The target is a gamma-glutamylcyclotransferase from Burkholderiaceae, possibly one domain of the full protein: MRWSYLFVYGTLRSQAPQEQGRAMRTEIQSIGRCLGLARWQAQLYQVSFYPAAIGSENPDDQVIGELYEIAEDALAPLLAKLDAFEECSMSDLRPHEYDRIVSTVHLIESDQTYTAHIYEYAKDVKYLTRIRSGDFLNP

The starting design is a 75-residue minibinder: MEKELKFDFEDIDDETIKEIAKEVAEVYKLSEEQEKELEEIPEEYEDDFKRVARIFKNTRDVYRFFKKALGGAVV

Co-folded model of the target and the binder:
Amino acid sequence: MRWSYLFVYGTLRSQAPQEQGRAMRTEIQSIGRCLGLARWQAQLYQVSFYPAAIGSENPDDQVIGELYEIAEDALAPLLAKLDAFEECSMSDLRPHEYDRIVSTVHLIESDQTYTAHIYEYAKDVKYLTRIRSGDFLNP
Amino acid sequence: MEKELKFDFEDIDDETIKEIAKEVAEVYKLSEEQEKELEEIPEEYEDDFKRVARIFKNTRDVYRFFKKALGGAVV
Repeated sequence: MRWSYLFVYGTLRSQAPQEQGRAMRTEIQSIGRCLGLARWQAQLYQVSFYPAAIGSENPDDQVIGELYEIAEDALAPLLAKLDAFEECSMSDLRPHEYDRIVSTVHLIESDQTYTAHIYEYAKDVKYLTRIRSGDFLNP
Repeated sequence: MEKELKFDFEDIDDETIKEIAKEVAEVYKLSEEQEKELEEIPEEYEDDFKRVARIFKNTRDVYRFFKKALGGAVV
């Protein structure tokens, strides 16, 4: 069994109140196991009712999310759906709003590290309001 | 598909919302029903719509917002 990891920080978080994302939150929870809260060295911004995160070179910049462990063959179809929805496949016209990357996150409770799939914002954040807490659910 | 929007974004009123919806519908070849959906954004998302329109000022980003607002998955 090969495991893969998905880090979600916005409307896909388990406790997000938005209707936008409920079906996908249910799917993630049905196919995966939540390992707990994790941090990603990144900055968080408000786009609208949904946020944008961008990786940061500053270790003081942290984005809070949930880390899911999912069998790789179960995760692949989910990522295809998310990539299609975000229009960030290789064939989609640039610029994308998000790009799917792989980056390191840390479980908050144990500081154990994982390499996870993350949807990183790909557009300019210059005019977006920063969510300084790094936590979409506790801005 | 990305067309610049040229409106007075300081005060987006109902007529400006309708004009933005019309431009998006033309670019993405939306039906009259879909255009009406964009014009009649639920009040709870109206401020978010105005923010996206004001910041990005193009049809593609406004359309992305509508897709997410109408029940799409995000991050």

The binder approaches with its third and fourth helices and its C-terminal tail, at a site made largely of loops. There the target offers an aromatic pair, Phe49 and Tyr50, an acidic patch of Glu86, Glu87 and Glu97, and a recess around Tyr9 to Leu12 that receives the tail.

Every structure and binding outcome here is a computed prediction, with no experimental measurement behind it. Each candidate is built on and compared with the baseline, the best design so far.

If we swap in Y45S, does the modelled binder hold the target any differently?

Result: Yes, it is predicted to hold far less well. In helix 3, the binder's Tyr45 hydrogen-bonds to the target's Gln20 and rests against its Phe49. The serine candidate has no reliable placement, so its contacts cannot be read, but serine is probably too short to cover that surface.

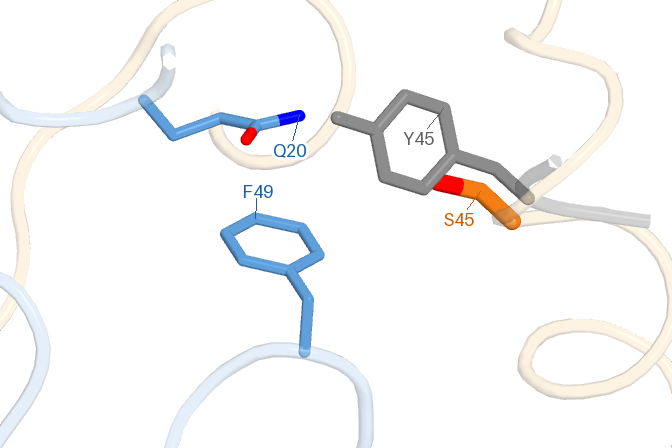
Y45S beside the target's Gln20 and Phe49, with the old side chain gray, the new one orange and target residues blue. Throughout, dashed lines are the polar contacts of just the one model drawn; the text goes by what most predictions agree on, which may be fewer bonds.

Is R64S an edit we would regret ordering, going by predicted binding?

Result: Probably; predicted binding gets much worse. The binder's Arg64, in helix 4, hydrogen-bonds to the backbone of the target's Pro95 and lies against its Glu97. Serine removes a positive charge near the target's Lys123, yet the model finds no convincing complex. Arginine's reach plausibly matters more than that repulsion.

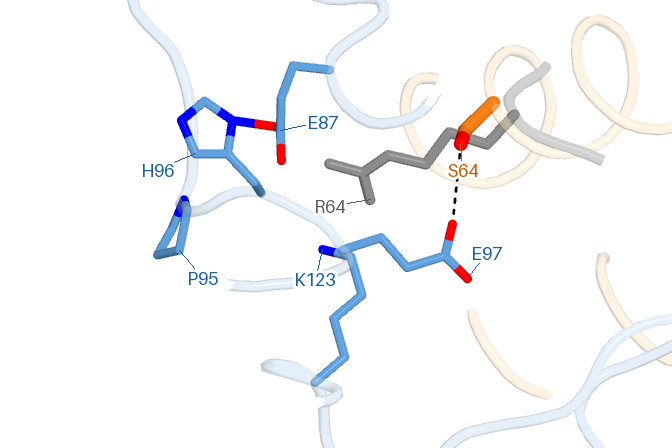
R64S with the target's Glu87, Pro95, His96, Glu97 and Lys123.

What verdict does the model give F65W for binding the target?

Result: Favourable; predicted binding goes up. In helix 4, the binder's Phe65 touches the target's Ser48 and Phe49. Tryptophan keeps the Phe49 contact, extends to Tyr50 and hydrogen-bonds to Ser48. A larger ring with an NH donor appears to suit this aromatic loop, and F65W enters the baseline.

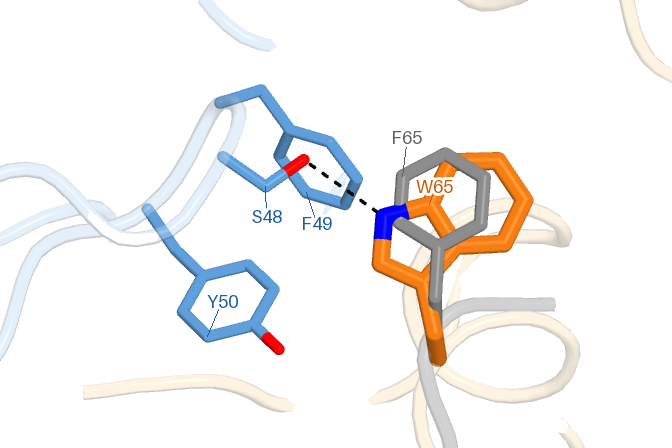
F65W with the target's Ser48, Phe49 and Tyr50.

Is the candidate with D48S and K67E predicted to bind more strongly?

Result: No, it is predicted to bind far more weakly. The binder's Asp48, in helix 3, touches the target's Ser48, while its Lys67, in helix 4, lies against the target's Phe85 and forms a salt bridge with Glu87. The candidate cannot be placed reliably. Putting a negative charge beside Glu87 is a plausible cause, but the edits are not separated.

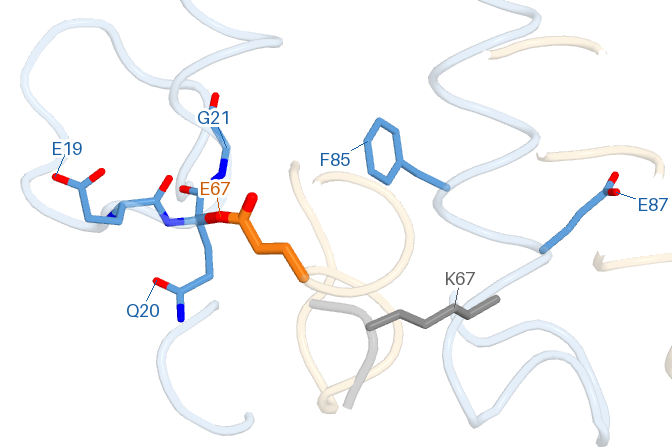
K67E with the target's Glu19, Gln20, Gly21, Phe85 and Glu87.

Does swapping in V52L change the binder's modelled hold?

Result: Yes, its predicted hold weakens. The binder's Val52, in helix 3, only grazes the target's Val47 and Ser48. Leucine meets Val47 properly, and the binder's Asp48 and Arg51 gain hydrogen bonds. However, the binder's Phe56, Arg64 and Trp65 lose their packing against the target's Lys123, Glu97 and Phe49, respectively. The extra bulk may shift the helices.

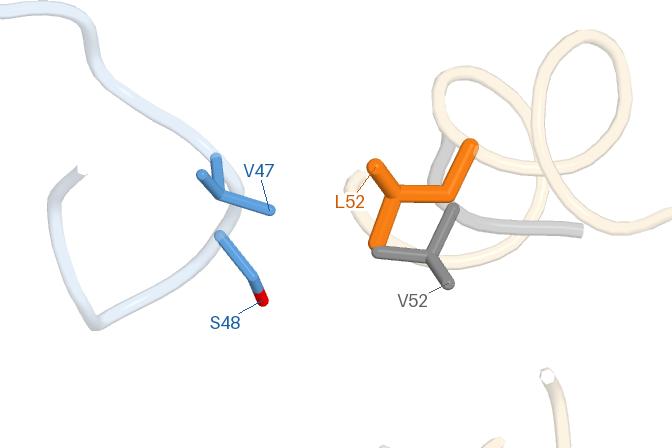
V52L with the target's Val47 and Ser48.

Would we regret ordering N58R, as far as computed binding goes?

Result: Probably; predicted binding falls sharply. The binder's Asn58 sits in the loop between helices 3 and 4 and makes no lasting contact with the target. With arginine there, no dependable complex emerges, and the contacts do not explain why.

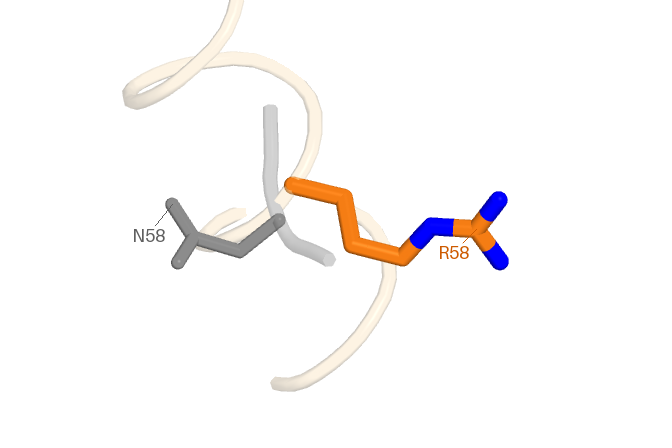
N58R, with no target residue near enough to draw.

How does the model judge Y45L together with D48H?

Result: Favourably; predicted binding rises. Leu45 keeps the tyrosine's packing against the target's Gln20 and Phe49, though not its hydrogen bond. His48 trades the aspartate's contact with the target's Ser48 for packing against Phe49 and a hydrogen bond to its backbone. In the binder's tail, Val74 gains a contact with the target's Leu12 and Val75 a backbone hydrogen bond to it. A closer fit around Phe49 may help, but neither edit can be credited alone. Both join F65W in the baseline.

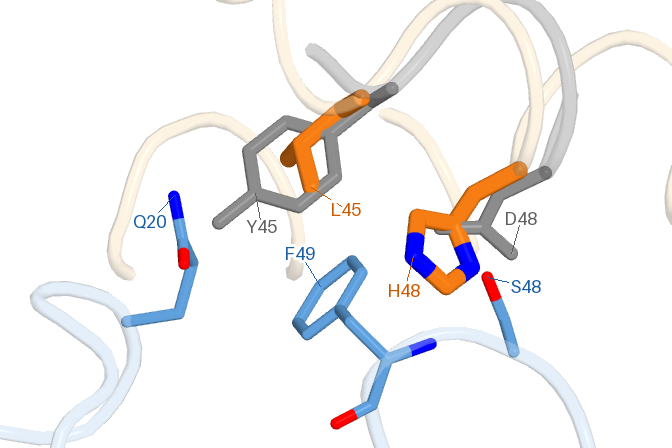
Y45L and D48H with the target's Gln20, Ser48 and Phe49.

Is the V74H candidate expected to bind more strongly?

Result: No, it is expected to bind more weakly. The tail's Val74 nestles against the target's Thr11 and Leu12. Histidine keeps both contacts and also reaches Gln20 and Phe49, so lost contacts are not the explanation. Its bulkier polar ring may fit the recess poorly.

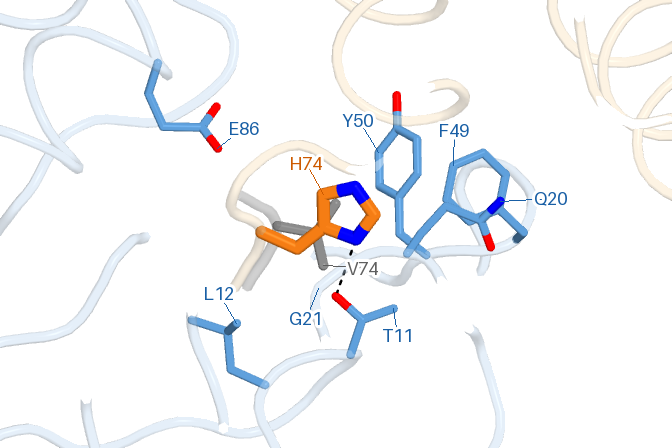
V74H with nearby target residues, including Thr11, Leu12, Gln20 and Phe49.

If we swap in N58R and G71E, does the modelled hold change?

Result: Yes, it is predicted to be far weaker. The binder's Asn58 has no regular target partner, and its Gly71, in the tail, just brushes the target's Gln20 and Gly21. The candidate's position is uncertain. Glutamate could restrict the tail, but N58R alone fared as badly on the earlier baseline, so G71E cannot be singled out.

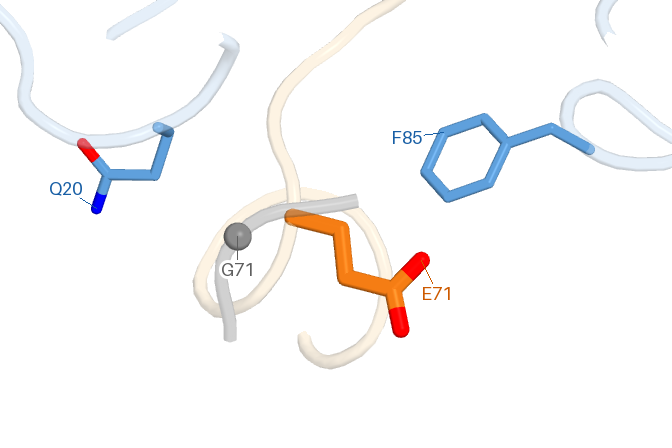
G71E with the target's Gln20 and Phe85.

Would K68H with V74S be an order to regret, judging by the prediction?

Result: Probably; computed binding is much worse. The binder's Lys68, in helix 4, runs along the target's Phe49, Tyr50 and Phe85 and forms salt bridges with Glu86 and Glu97, while its Val74 meets the target's Thr11 and Leu12. No trustworthy arrangement is found after the edits. Histidine, shorter and mostly uncharged, is unlikely to replace lysine, though this candidate alone cannot assign the loss.

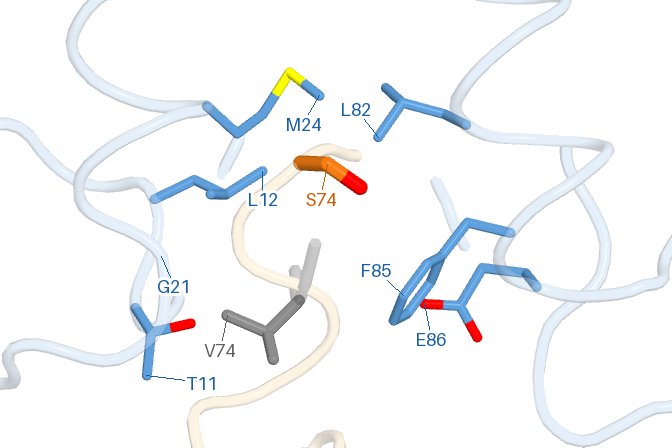
V74S laid onto the baseline's pose, with target residues including Thr11, Leu12, Phe85 and Glu86.

What is the model's verdict on V74S alone?

Result: Neutral; predicted binding is about flat. Ser74 leaves the target's Thr11 and Leu12 for Phe85 and Glu86, hydrogen-bonding to the latter. The binder's Ala73 moves from the target's Phe85 to Leu12, and its Gly71 gains a backbone hydrogen bond to the target's Gly21. The tail seems to find an equivalent arrangement, which points to K68H as the likelier problem in the previous pair. The baseline keeps Val74.

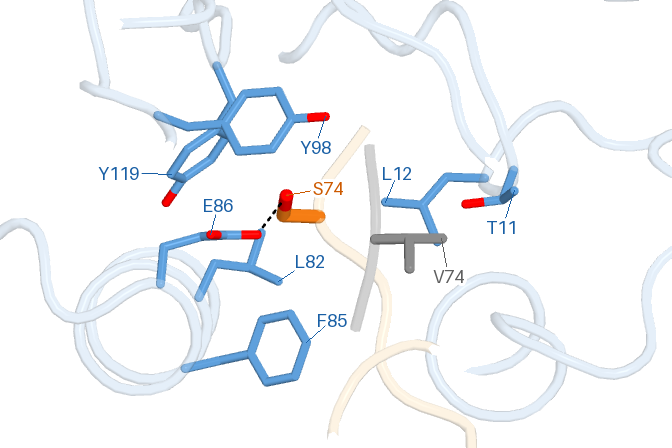
V74S with target residues including Thr11, Leu12, Phe85 and Glu86.

Is the candidate with K67R and V74S predicted to bind more strongly?

Result: No, predicted binding is comparable. Arg67 preserves the lysine's contact with the target's Phe85 and its salt bridge to Glu87, adding a hydrogen bond to the Phe85 backbone. Ser74 again turns to the target's Phe85 and Glu86, now touching Tyr119 too. Since V74S alone is neutral, either long, positive side chain seems to serve at 67. Neither edit is kept.

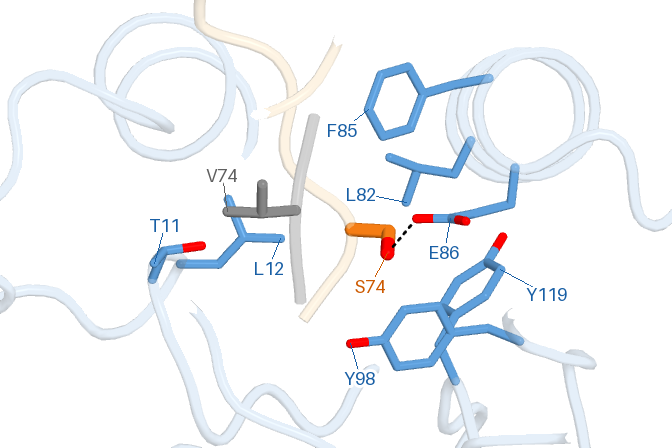
V74S with target residues including Phe85, Glu86 and Tyr119.

With R54P and N58R swapped in, does the modelled binder hold on any differently?

Result: Not really; the predicted hold is about the same. Neither position 54, in helix 3, nor position 58 contacts the target consistently, before or after. The contacts do not show why Arg58 is tolerated here, so its effect may depend on the surrounding sequence. The baseline stays.

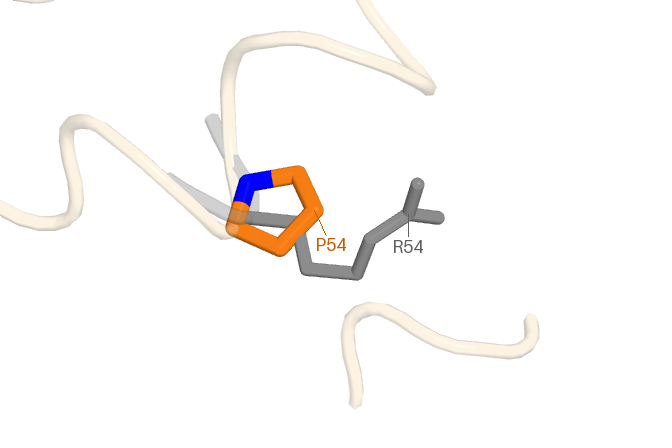
R54P, with no target residue close enough to draw.

Is R64F an edit to regret, in terms of predicted binding?

Result: Probably; predicted binding gets worse. In this baseline, the binder's Arg64 forms a salt bridge with the target's Glu87, hydrogen-bonds to the Pro95 backbone and touches His96 and Glu97. Phenylalanine meets only the target's Cys88. The binder's Arg60 gains contacts with the target's Arg94 but loses its own bridge to Glu87. Together with R64S, this suggests the position needs charge and hydrogen bonding, which bulk cannot replace.

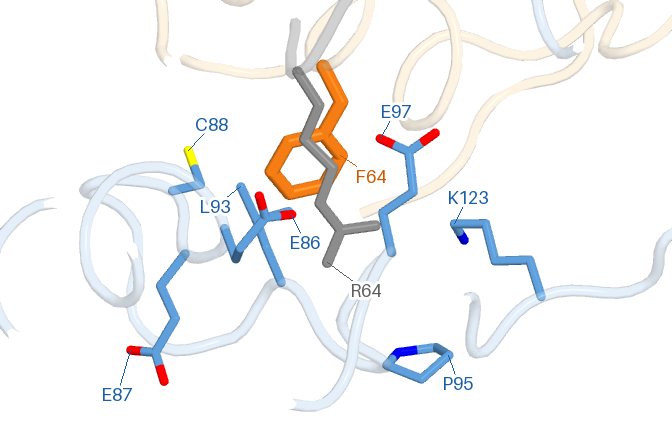
R64F with target residues including Glu87, Cys88, Pro95 and Glu97.

What verdict does the prediction give V52K?

Result: Strongly unfavourable; computed binding drops a long way. The binder's Val52 now rests against the target's Ser48, whereas lysine merely skims Val47 and Tyr121. The binder's Phe56 and Asp61 lose their packing against the target's Lys123, and its Trp65 loses the target's Tyr50. As with leucine, a longer side chain seems to disturb neighbouring contacts, and the charge may add to the cost.

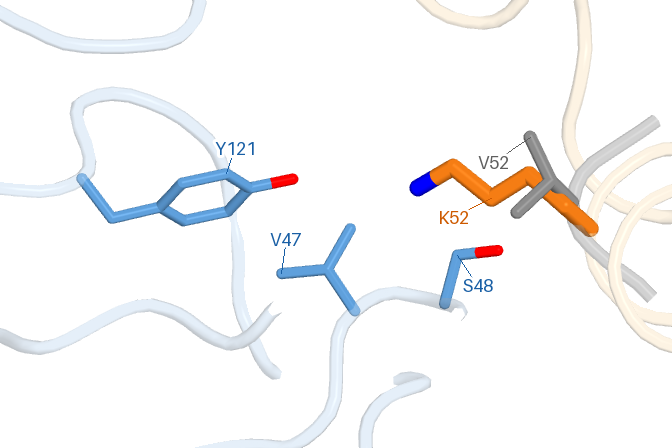
V52K with the target's Val47, Ser48 and Tyr121.

Is the candidate with K67V and A73P expected to bind more strongly?

Result: No, it is expected to bind much more weakly. The binder's Lys67 and Ala73 both touch the target's Phe85, and the lysine also pairs with Glu87. The model cannot settle on a placement for the candidate. Valine cannot make the salt bridge and proline constrains the tail, so either edit could be responsible.

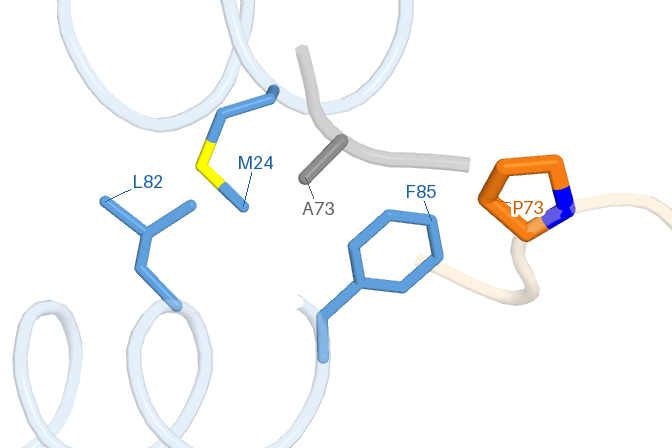
A73P laid onto the baseline's pose, with the target's Met24, Leu82 and Phe85.

If we swap in R60D, does the computed hold on the target change?

Result: Yes, the binder is predicted to lose much of its hold. In helix 4, its Arg60 forms a salt bridge with the target's Glu87, lies against Leu93 and hydrogen-bonds to the backbones of Leu93 and Pro95. Aspartate hardly reaches the target's Leu93 and Arg94, and the binder's Arg64 loses contact with the target's Glu97. A short acid seems ill suited to a patch of carboxylates and backbone carbonyls.

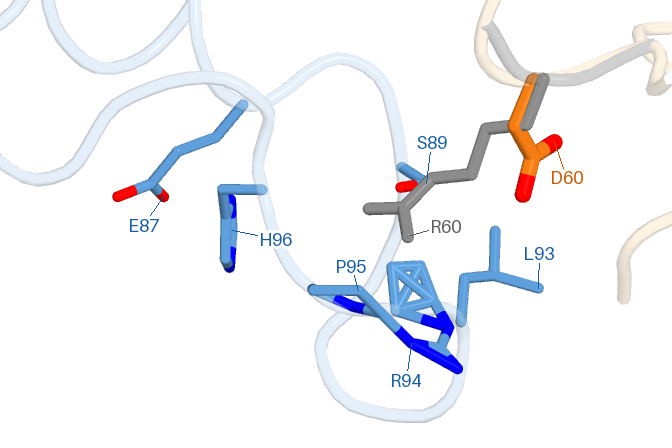
R60D with target residues including Glu87, Leu93, Arg94 and Pro95.

Would we regret ordering L45H, going by modelled binding?

Result: Probably; predicted binding is far worse. The binder's Leu45 covers the target's Gln20 and Phe49, while histidine only glances off Gln20. The binder's Lys68 also loses the target's Phe49, and the tail loses the target's Leu12 despite new contacts with Met24 and Tyr9. Since tyrosine and leucine both serve here and serine and histidine do not, hydrophobic coverage of Phe49 is the likely requirement.

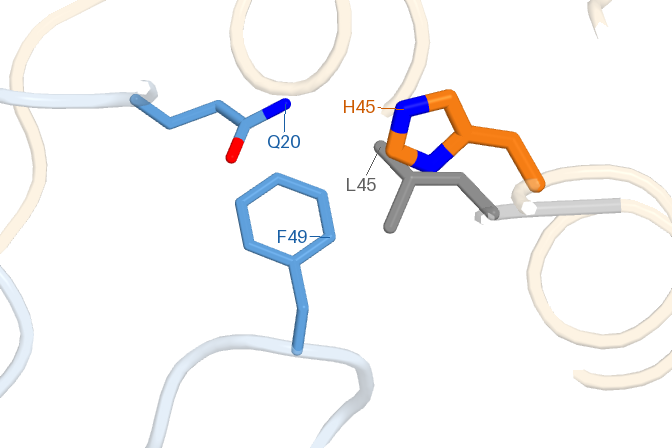
L45H with the target's Gln20 and Phe49.

The best design overall carries Y45L, D48H and F65W, has a confidently modelled interface, and is predicted to bind far better than the start: MEKELKFDFEDIDDETIKEIAKEVAEVYKLSEEQEKELEEIPEELEDHFKRVARIFKNTRDVYRWFKKALGGAVV

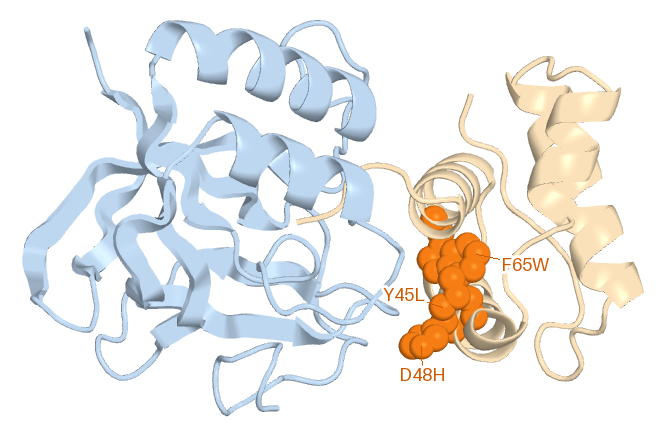
The final complex, with the target pale blue, the binder pale orange and side chains that differ from the start as orange spheres.

The predictions favour a binder that surrounds the target's Ser48, Phe49 and Tyr50. That means tryptophan at binder position 65 and a sizeable hydrophobic side chain at 45, with Leu45 and His48 the best pairing seen. Position 52 does best as a compact valine.

Facing the target's acidic patch, the predictions favour long, positive side chains: arginine at binder positions 60 and 64, lysine or arginine at 67, and lysine at 68. The evidence is firmest for 60 and 64, since 67 and 68 were changed only alongside other edits. In the tail, valine or serine serves at 74, and the untested Val75 makes backbone hydrogen bonds to the target's Gly10, Thr11 and Leu12.

The predictions argue against serine or histidine at binder position 45, longer side chains at 52, histidine at 74, and removing or reversing the positive charges on helix 4. Arginine at 58 is an unexplained risk. Added contacts are favoured only where they fit without unsettling those already in place.